Designing a minibinder against the SPEG neighbor protein

The target is the Ig-like domain of the human SPEG neighbor protein.

Target sequence: PRVLEPLKDVVLIEGSAAKLTCRISAFPDPFIRWSKDGKELRDGPKYRYVFEDPDVVALVVRDGELADLGQYSINVTNPFGQCSDSARIL

Starting binder: LEEIYRQYKRNLRRHLGQMRRFLQALERELAEAEAAGASEARIERLRREVREQEQAIQRYQRQARRRYLRRLREALAQ

Here is the predicted structure of the unmutated complex.
């Protein structure tokens, strides 16, 4: 797997969503994991996982608040290897 | 070839699971907002998010199936 367009830092606006987007190249289909400050994210209404054609993967952090600031990471894994990238919500 | 299918199924289940659990959380949030008499703007926003997530799940399923079939054909052609 390879990151074609990296994540970029985003600025948090309280009450609004923050979206971290990247493009990846991975064949066969990769498994995507997201973490915040080294801890894998948990399912719930806070995080929306986005998978869009052709190669766009994104994380939406809903209802932004100060606790959402930090470093977010993506891990992309398939049978041939893995890659990762990070960006901050400021 | 069995490995290709297993990877496709495992990834499909895991990603769809994440997407469906988010949909369930949205549906709970909508039900709570309706019961509490939240503003119509908030209720319509939540309904829109539910519809968008439902559509995203369907798109993801189609995309994953297309990629699997392509890989299968390439493996059979060698």
């Amino acid at each position: 797997p390879r990151v074609l367009e990296p994540l970029k830092d985003v600025v948090l606006i309280e009450g609004s969503a923050a979206k971290l987007t990247c493009r990846i190249s991975a064949f066969p289909d990769p498994f995507i994991r997201w973490s915040k400050d080294g801890k894998e994210l948990r399912d719930g209404p806070k995080y929306r996982y986005v998978f869009e054609d052709p190669d766009v993967v994104a994380l939406v952090v809903r209802d932004g608040e100060l606790a959402d600031l930090g470093q977010y990471s993506i891990n992309v894994t398939n049978p041939f290897g893995q890659c990762s990238d990070s960006a901050r919500i400021l | 070839l069995e490995e290709i299918y297993r990877q496709y199924k495992r990834n499909l289940r895991r990603h769809l699971g994440q997407m469906r659990r988010f949909l369930q959380a949205l549906e709970r949030e909508l039900a709570e907002a309706e019961a509490a008499g939240a503003s119509e703007a908030r209720i319509e926003r939540l309904r829109r998010e539910v519809r968008e997530q439902e559509q995203a799940i369907q798109r993801y399923q189609r995309q994953a199936r297309r990629r699997y079939l392509r890989r299968l054909r390439e493996a059979l052609a060698q």

Nothing here was measured: the structures and all effects on binding are a model's predictions.

The first variant is Met19Val, in the binder's first helix, where the methionine rests against target Phe51. The swap is predicted to destabilize the complex, so the starting design remains the incumbent. Valine still reaches Phe51, but binder His15 loses target Phe31 and binder Arg71 loses target Pro28. A short, branched side chain may fit here less well than flexible methionine.

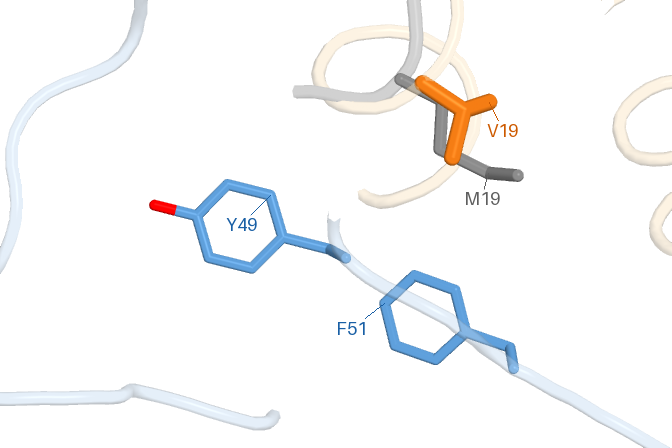
Met19Val beside target Tyr49 and Phe51, with the old side chain gray, the new one orange and target residues blue. Each close-up shows one of several predicted models, with close polar atoms joined by dashes; only those that persist from model to model count as bonds in the text.

Tyr8Phe removes a hydroxyl from a first-helix residue with no steady target contact. It is predicted to stabilize the complex and becomes the incumbent. Phe8 only grazes target Asp29, but binder Ile4 now lies against target Phe27 and Pro28, while some contacts elsewhere lapse. The benefit may be indirect, through how this end of the helix settles.

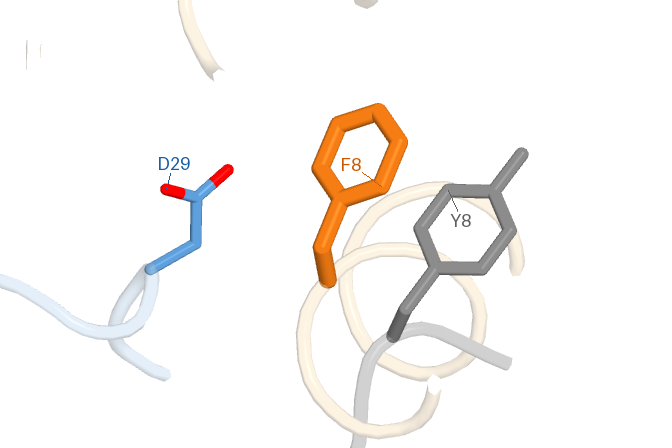
Tyr8Phe near target Asp29.

In the second helix, Tyr60Ile replaces a ring that leans on target Phe51. Strong destabilization is predicted, and the model cannot place the binder with confidence. Isoleucine probably lacks the reach and flat surface that tyrosine offers the target's ring.

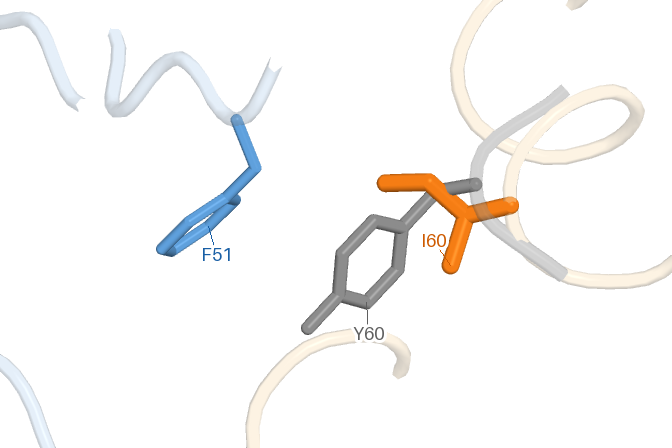
Tyr60Ile, laid onto the incumbent's pose, with target Phe51.

Phe22Met comes together with Arg70Leu. Binder Phe22 nestles among target Pro45, Tyr47, Arg48 and Arg62, and binder Arg70 forms a salt bridge with target Asp55. The pair is predicted to destabilize the complex greatly. No reliable pose emerges, and either the missing ring or the missing charge could be responsible.

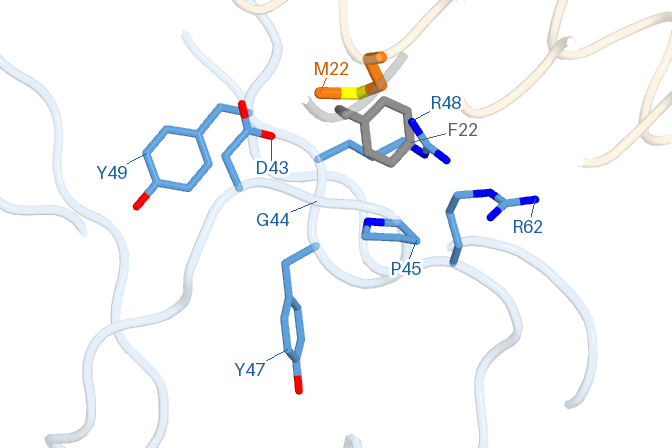
Phe22Met with target Pro45, Tyr47, Arg48 and Arg62.

The next variant combines Met19Trp and Arg71Asn. Met19 touches target Phe51, while Arg71 lies on target Phe27 and pairs with target Asp29 and Asp55. Together the swaps are predicted to destabilize the complex. Trp19 keeps Phe51, adds target Val50 and hydrogen-bonds to the backbone of target Tyr49, but Asn71 only skims its loop. The lost salt bridges may outweigh the new contacts, though the swaps cannot be separated.

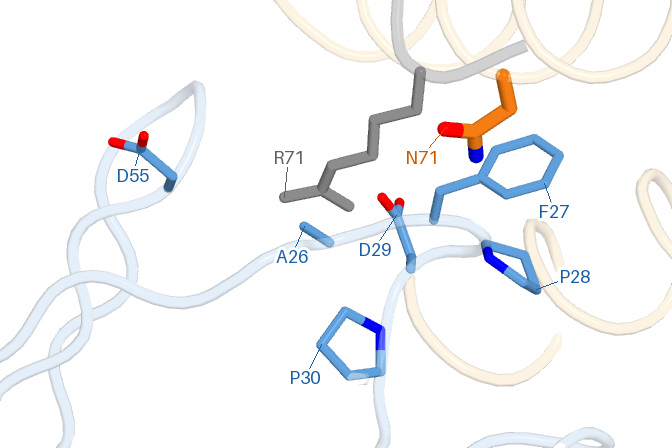
Arg71Asn beside target Phe27, Asp29 and Asp55.

Leu26Phe enlarges a first-helix residue that just brushes target Arg62. The prediction is a less stable complex. The ring does settle against Arg62, so added contact is not automatically a gain. Its bulk may disturb the neighboring side chains.

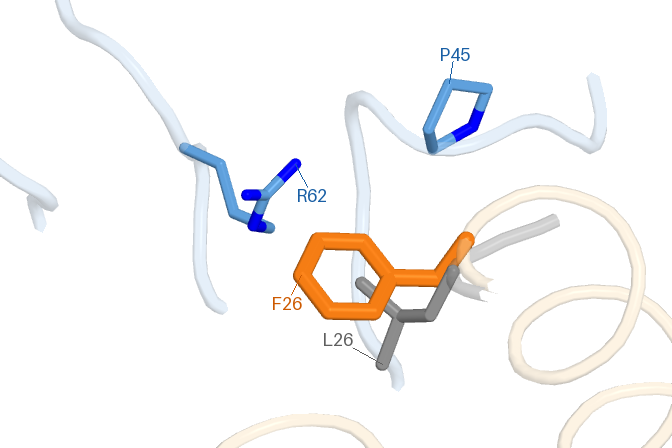
Leu26Phe with target Pro45 and Arg62.

Leu46Ile and Arg70Glu both fall in the second helix, where Leu46 grazes target Arg62 and Arg70 pairs with target Asp55. This variant is predicted to destabilize the complex. Neither new residue holds a steady target contact. Reversing a charge near an aspartate is a plausible cost, but the isoleucine may contribute.

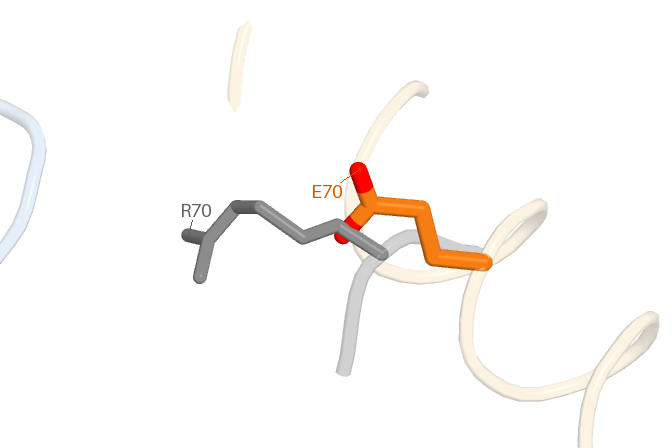
Arg70Glu, with the old binder laid onto the new pose and no target residue close enough to draw.

Leu26Tyr and Arg70Phe put rings in place of a light contact with target Arg62 and the salt bridge to target Asp55. A large loss of stability is predicted, with no dependable pose. Bulk at position 26 is suspect, given Leu26Phe, but the swap at 70 cannot be excluded.

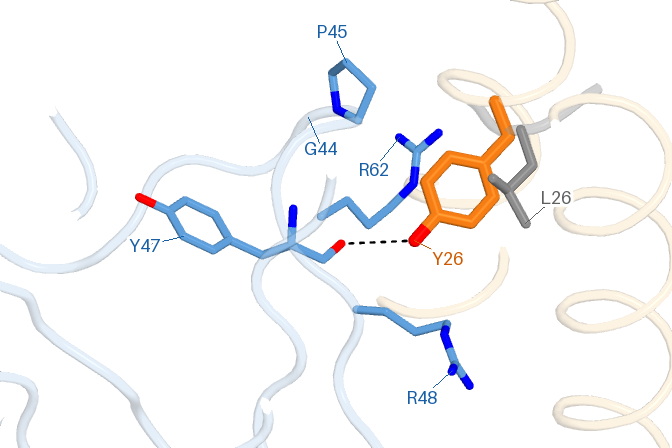
Leu26Tyr with target Pro45, Arg48 and Arg62.

Arg14Tyr is paired with Leu26Glu. Binder Arg14 lies against target Phe31, and Leu26 is at the edge of target Arg62. These swaps are predicted to destabilize the complex severely. Tyr14 keeps Phe31 and hydrogen-bonds to target Glu40, while Glu26 finds no steady partner despite the nearby arginine. Binder Ile4 slips off target Phe27 and Pro28, but the contacts hardly explain so large a loss.

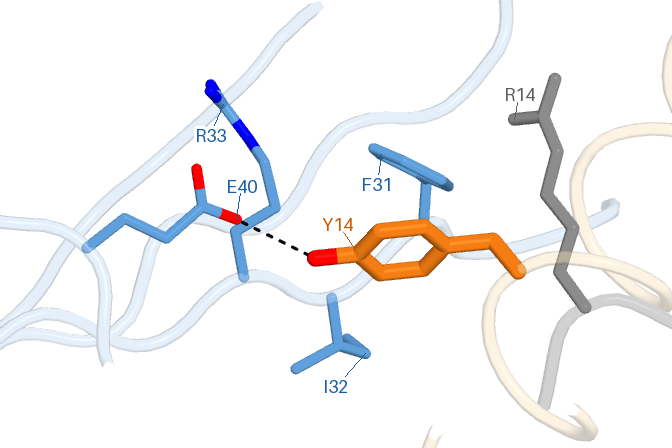
Arg14Tyr with target Phe31 and Glu40.

His15Arg and Phe22Lys alter the residue on target Phe51 and the ring among target Pro45, Tyr47, Arg48 and Arg62. The complex is predicted to be far less stable, and its pose becomes uncertain. Lysine brings positive charge toward two target arginines, a likely penalty, although the effect of Arg15 is unknown.

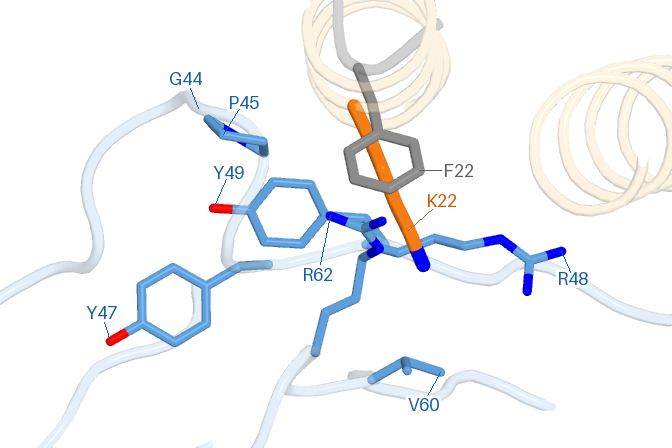
Phe22Lys, laid onto the incumbent's pose, with target Pro45, Tyr47, Arg48 and Arg62.

Phe22Ala trims that same ring to a methyl group, and its companion Leu72Glu charges a second-helix residue that rests on target Phe27. The model predicts heavy destabilization and finds no convincing pose. Each swap removes hydrophobic surface from the interface, so both could matter.

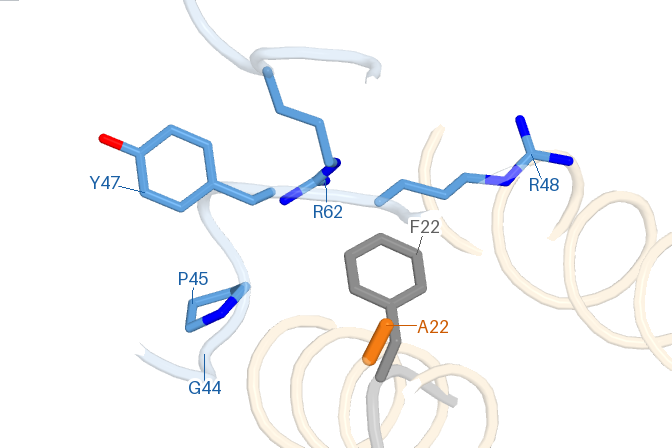
Phe22Ala, laid onto the incumbent's pose, with target Pro45, Tyr47, Arg48 and Arg62.

Phe22Leu changes only the residue cradled by target Pro45, Tyr47, Arg48 and Arg62. It is predicted to destabilize the complex sharply, again leaving the pose unresolved. This isolates position 22 and suggests that hydrophobicity alone is insufficient. A flat aromatic face can stack against proline and arginine in ways that leucine, methionine, lysine and alanine cannot.

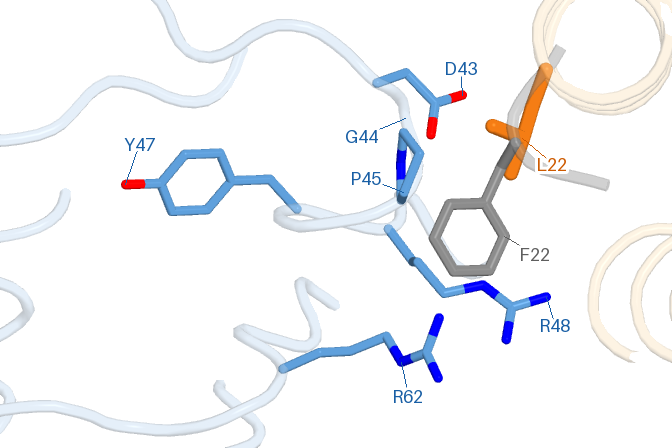
Phe22Leu with target Pro45, Tyr47, Arg48 and Arg62.

Tyr60Trp offers target Phe51 a larger ring than the tyrosine touching it now. Destabilization is predicted, though less than with isoleucine. Trp60 keeps Phe51 and hydrogen-bonds to its backbone, but binder Ile4 and Gln7 lose their hold on target Phe27, Pro28 and Pro79. An aromatic seems to suit the site, while an oversized one may tilt the binder.

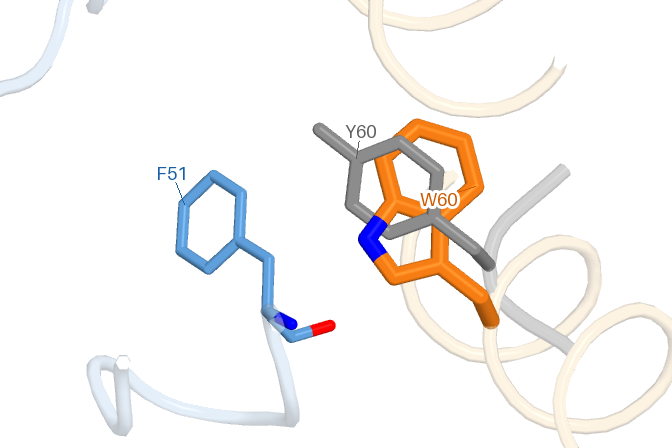
Tyr60Trp against target Phe51.

Asn11Leu replaces a first-helix amide that hydrogen-bonds to the backbone of target Asp29 and Pro30. The swap is predicted to destabilize the complex. Leucine touches both residues and target Phe31, but its side chain cannot form hydrogen bonds. Exposed backbone here apparently prefers a polar partner.

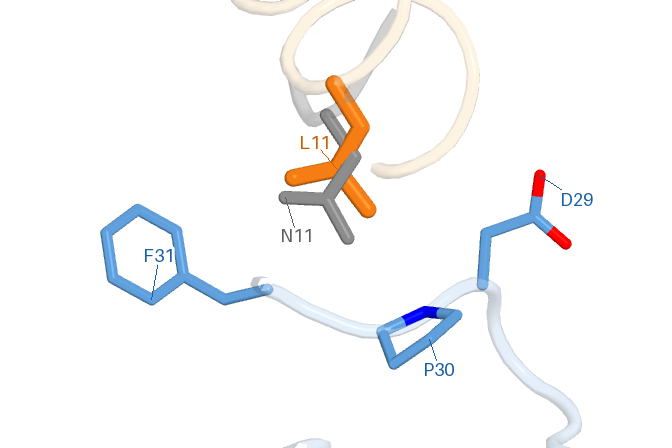
Asn11Leu with target Asp29, Pro30 and Phe31.

Ile4Val shortens the residue on target Phe27 and Pro28, and Arg66Gln neutralizes one with no steady target contact. Predicted stability is essentially unchanged, and the incumbent stays. Valine keeps both contacts and glutamine makes none, so both positions seem tolerant of these swaps.

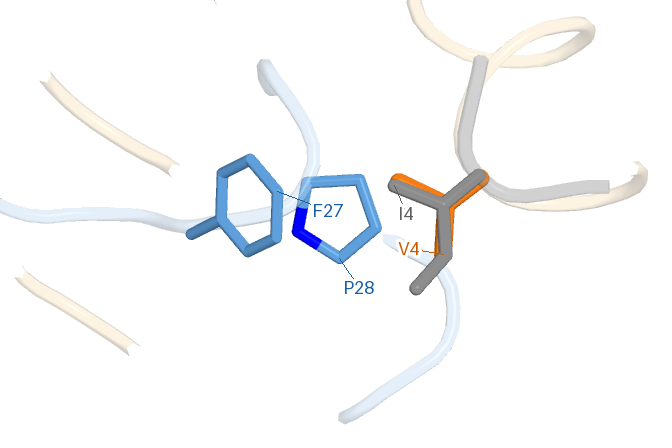
Ile4Val with target Phe27 and Pro28.

Leu26Val arrives with Arg71Lys. Leu26 lightly touches target Arg62, and Arg71 lies on target Phe27 while bridging target Asp29 and Asp55. This variant is predicted to stabilize the complex and takes over as incumbent. Val26 still just brushes Arg62. Lys71 retains Phe27 and both salt bridges and adds a hydrogen bond to the backbone of target Ala26, while binder Arg70 lets go of Asp55. This variant alone cannot show which swap helps.

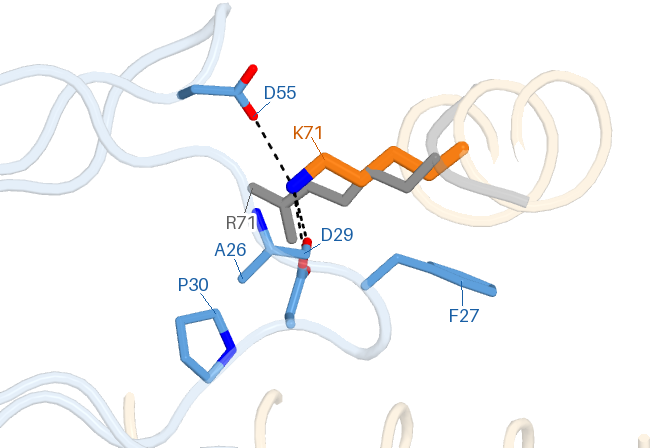
Arg71Lys with target Ala26, Phe27, Asp29 and Asp55.

Lys71Arg restores the original residue while keeping Val26, replacing the lysine that engages target Ala26, Phe27, Asp29 and Asp55. The predicted stability stays about level, so the incumbent keeps its lysine. Arginine loses the Ala26 bond but holds both salt bridges, suggesting that either long positive side chain serves. The preceding gain therefore probably comes from Leu26Val, for reasons its faint contact does not reveal.

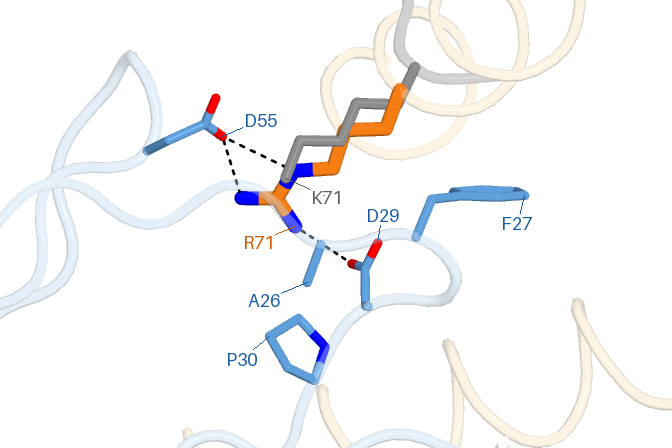
Lys71Arg with target Ala26, Phe27, Asp29 and Asp55.

Gln53Lys puts a charge on a second-helix residue that grazes target Arg48. It is predicted to destabilize the complex substantially. The binder adopts a different pose, in which Lys53 pairs with target Asp43 but also sits near Arg48. Repulsion from that arginine may help drive the shift.

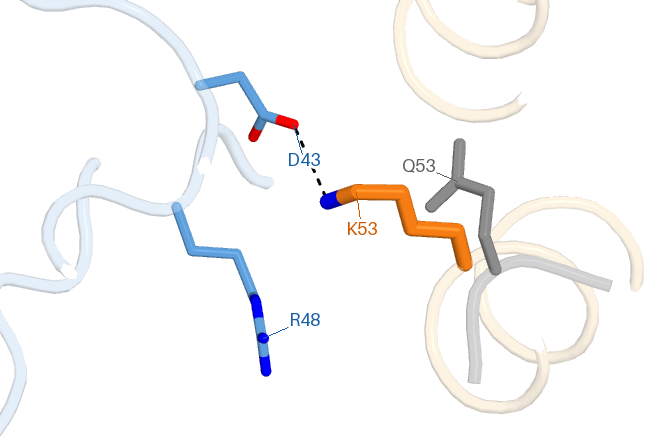
Gln53Lys with target Asp43 and Arg48, the old binder laid onto the new pose.

His15Asn substitutes a small amide for the first-helix ring resting on target Phe51. The swap is predicted to stabilize the complex and joins the incumbent. Asn15 keeps Phe51, touches target Phe31 and hydrogen-bonds to the backbone of target Pro30 and Ile32. An amide can both donate and accept hydrogen bonds, which probably suits this exposed stretch of backbone.

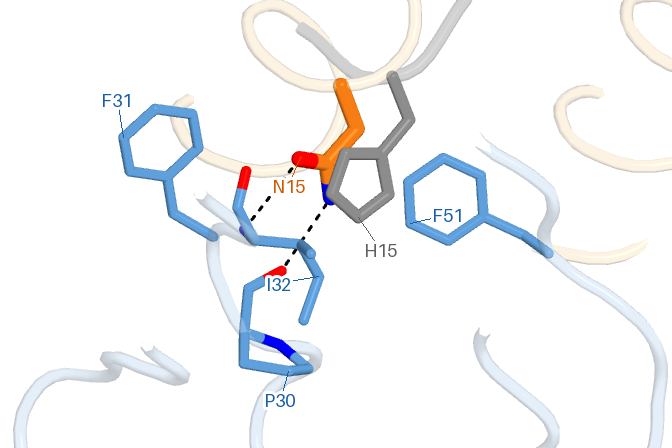
His15Asn with target Pro30, Phe31, Ile32 and Phe51.

The best design carries Tyr8Phe, His15Asn, Leu26Val and Arg71Lys. It is predicted to form a far more stable complex than the starting binder, with a confidently modelled interface.

Final sequence: LEEIYRQFKRNLRRNLGQMRRFLQAVERELAEAEAAGASEARIERLRREVREQEQAIQRYQRQARRRYLRKLREALAQ

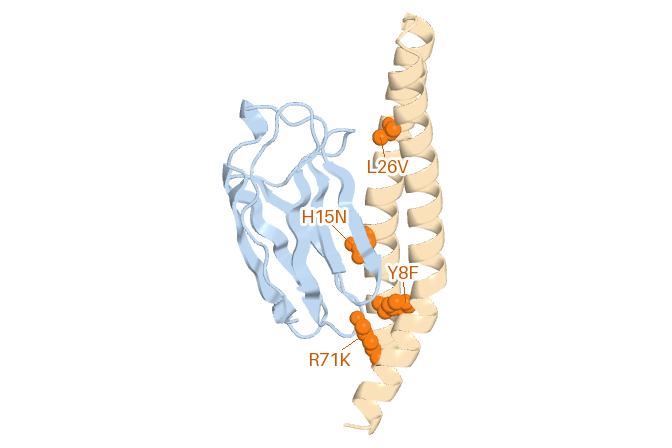
The final complex, with the target pale blue, the binder pale orange and the side chains that differ from the start as orange spheres.

The predictions favor a binder anchored by aromatic rings: Phe22 among target Pro45, Tyr47, Arg48 and Arg62, and Tyr60 on target Phe51, which Met19 also contacts. They favor asparagines at binder positions 11 and 15 to meet the target backbone from Asp29 to Ile32, and lysine or arginine at 71 to pair with target Asp29 and Asp55. Hydrophobic side chains such as binder Ile4 and Leu72 cover target Phe27. At the margins, phenylalanine is preferred at binder position 8 and, by inference, the small valine at 26.

The predictions argue against giving up the ring at binder position 22 or 60, adding bulk at 26 or 60, shortening Met19 to valine, making position 11 hydrophobic, or placing a positive charge at 53 beside target Arg48.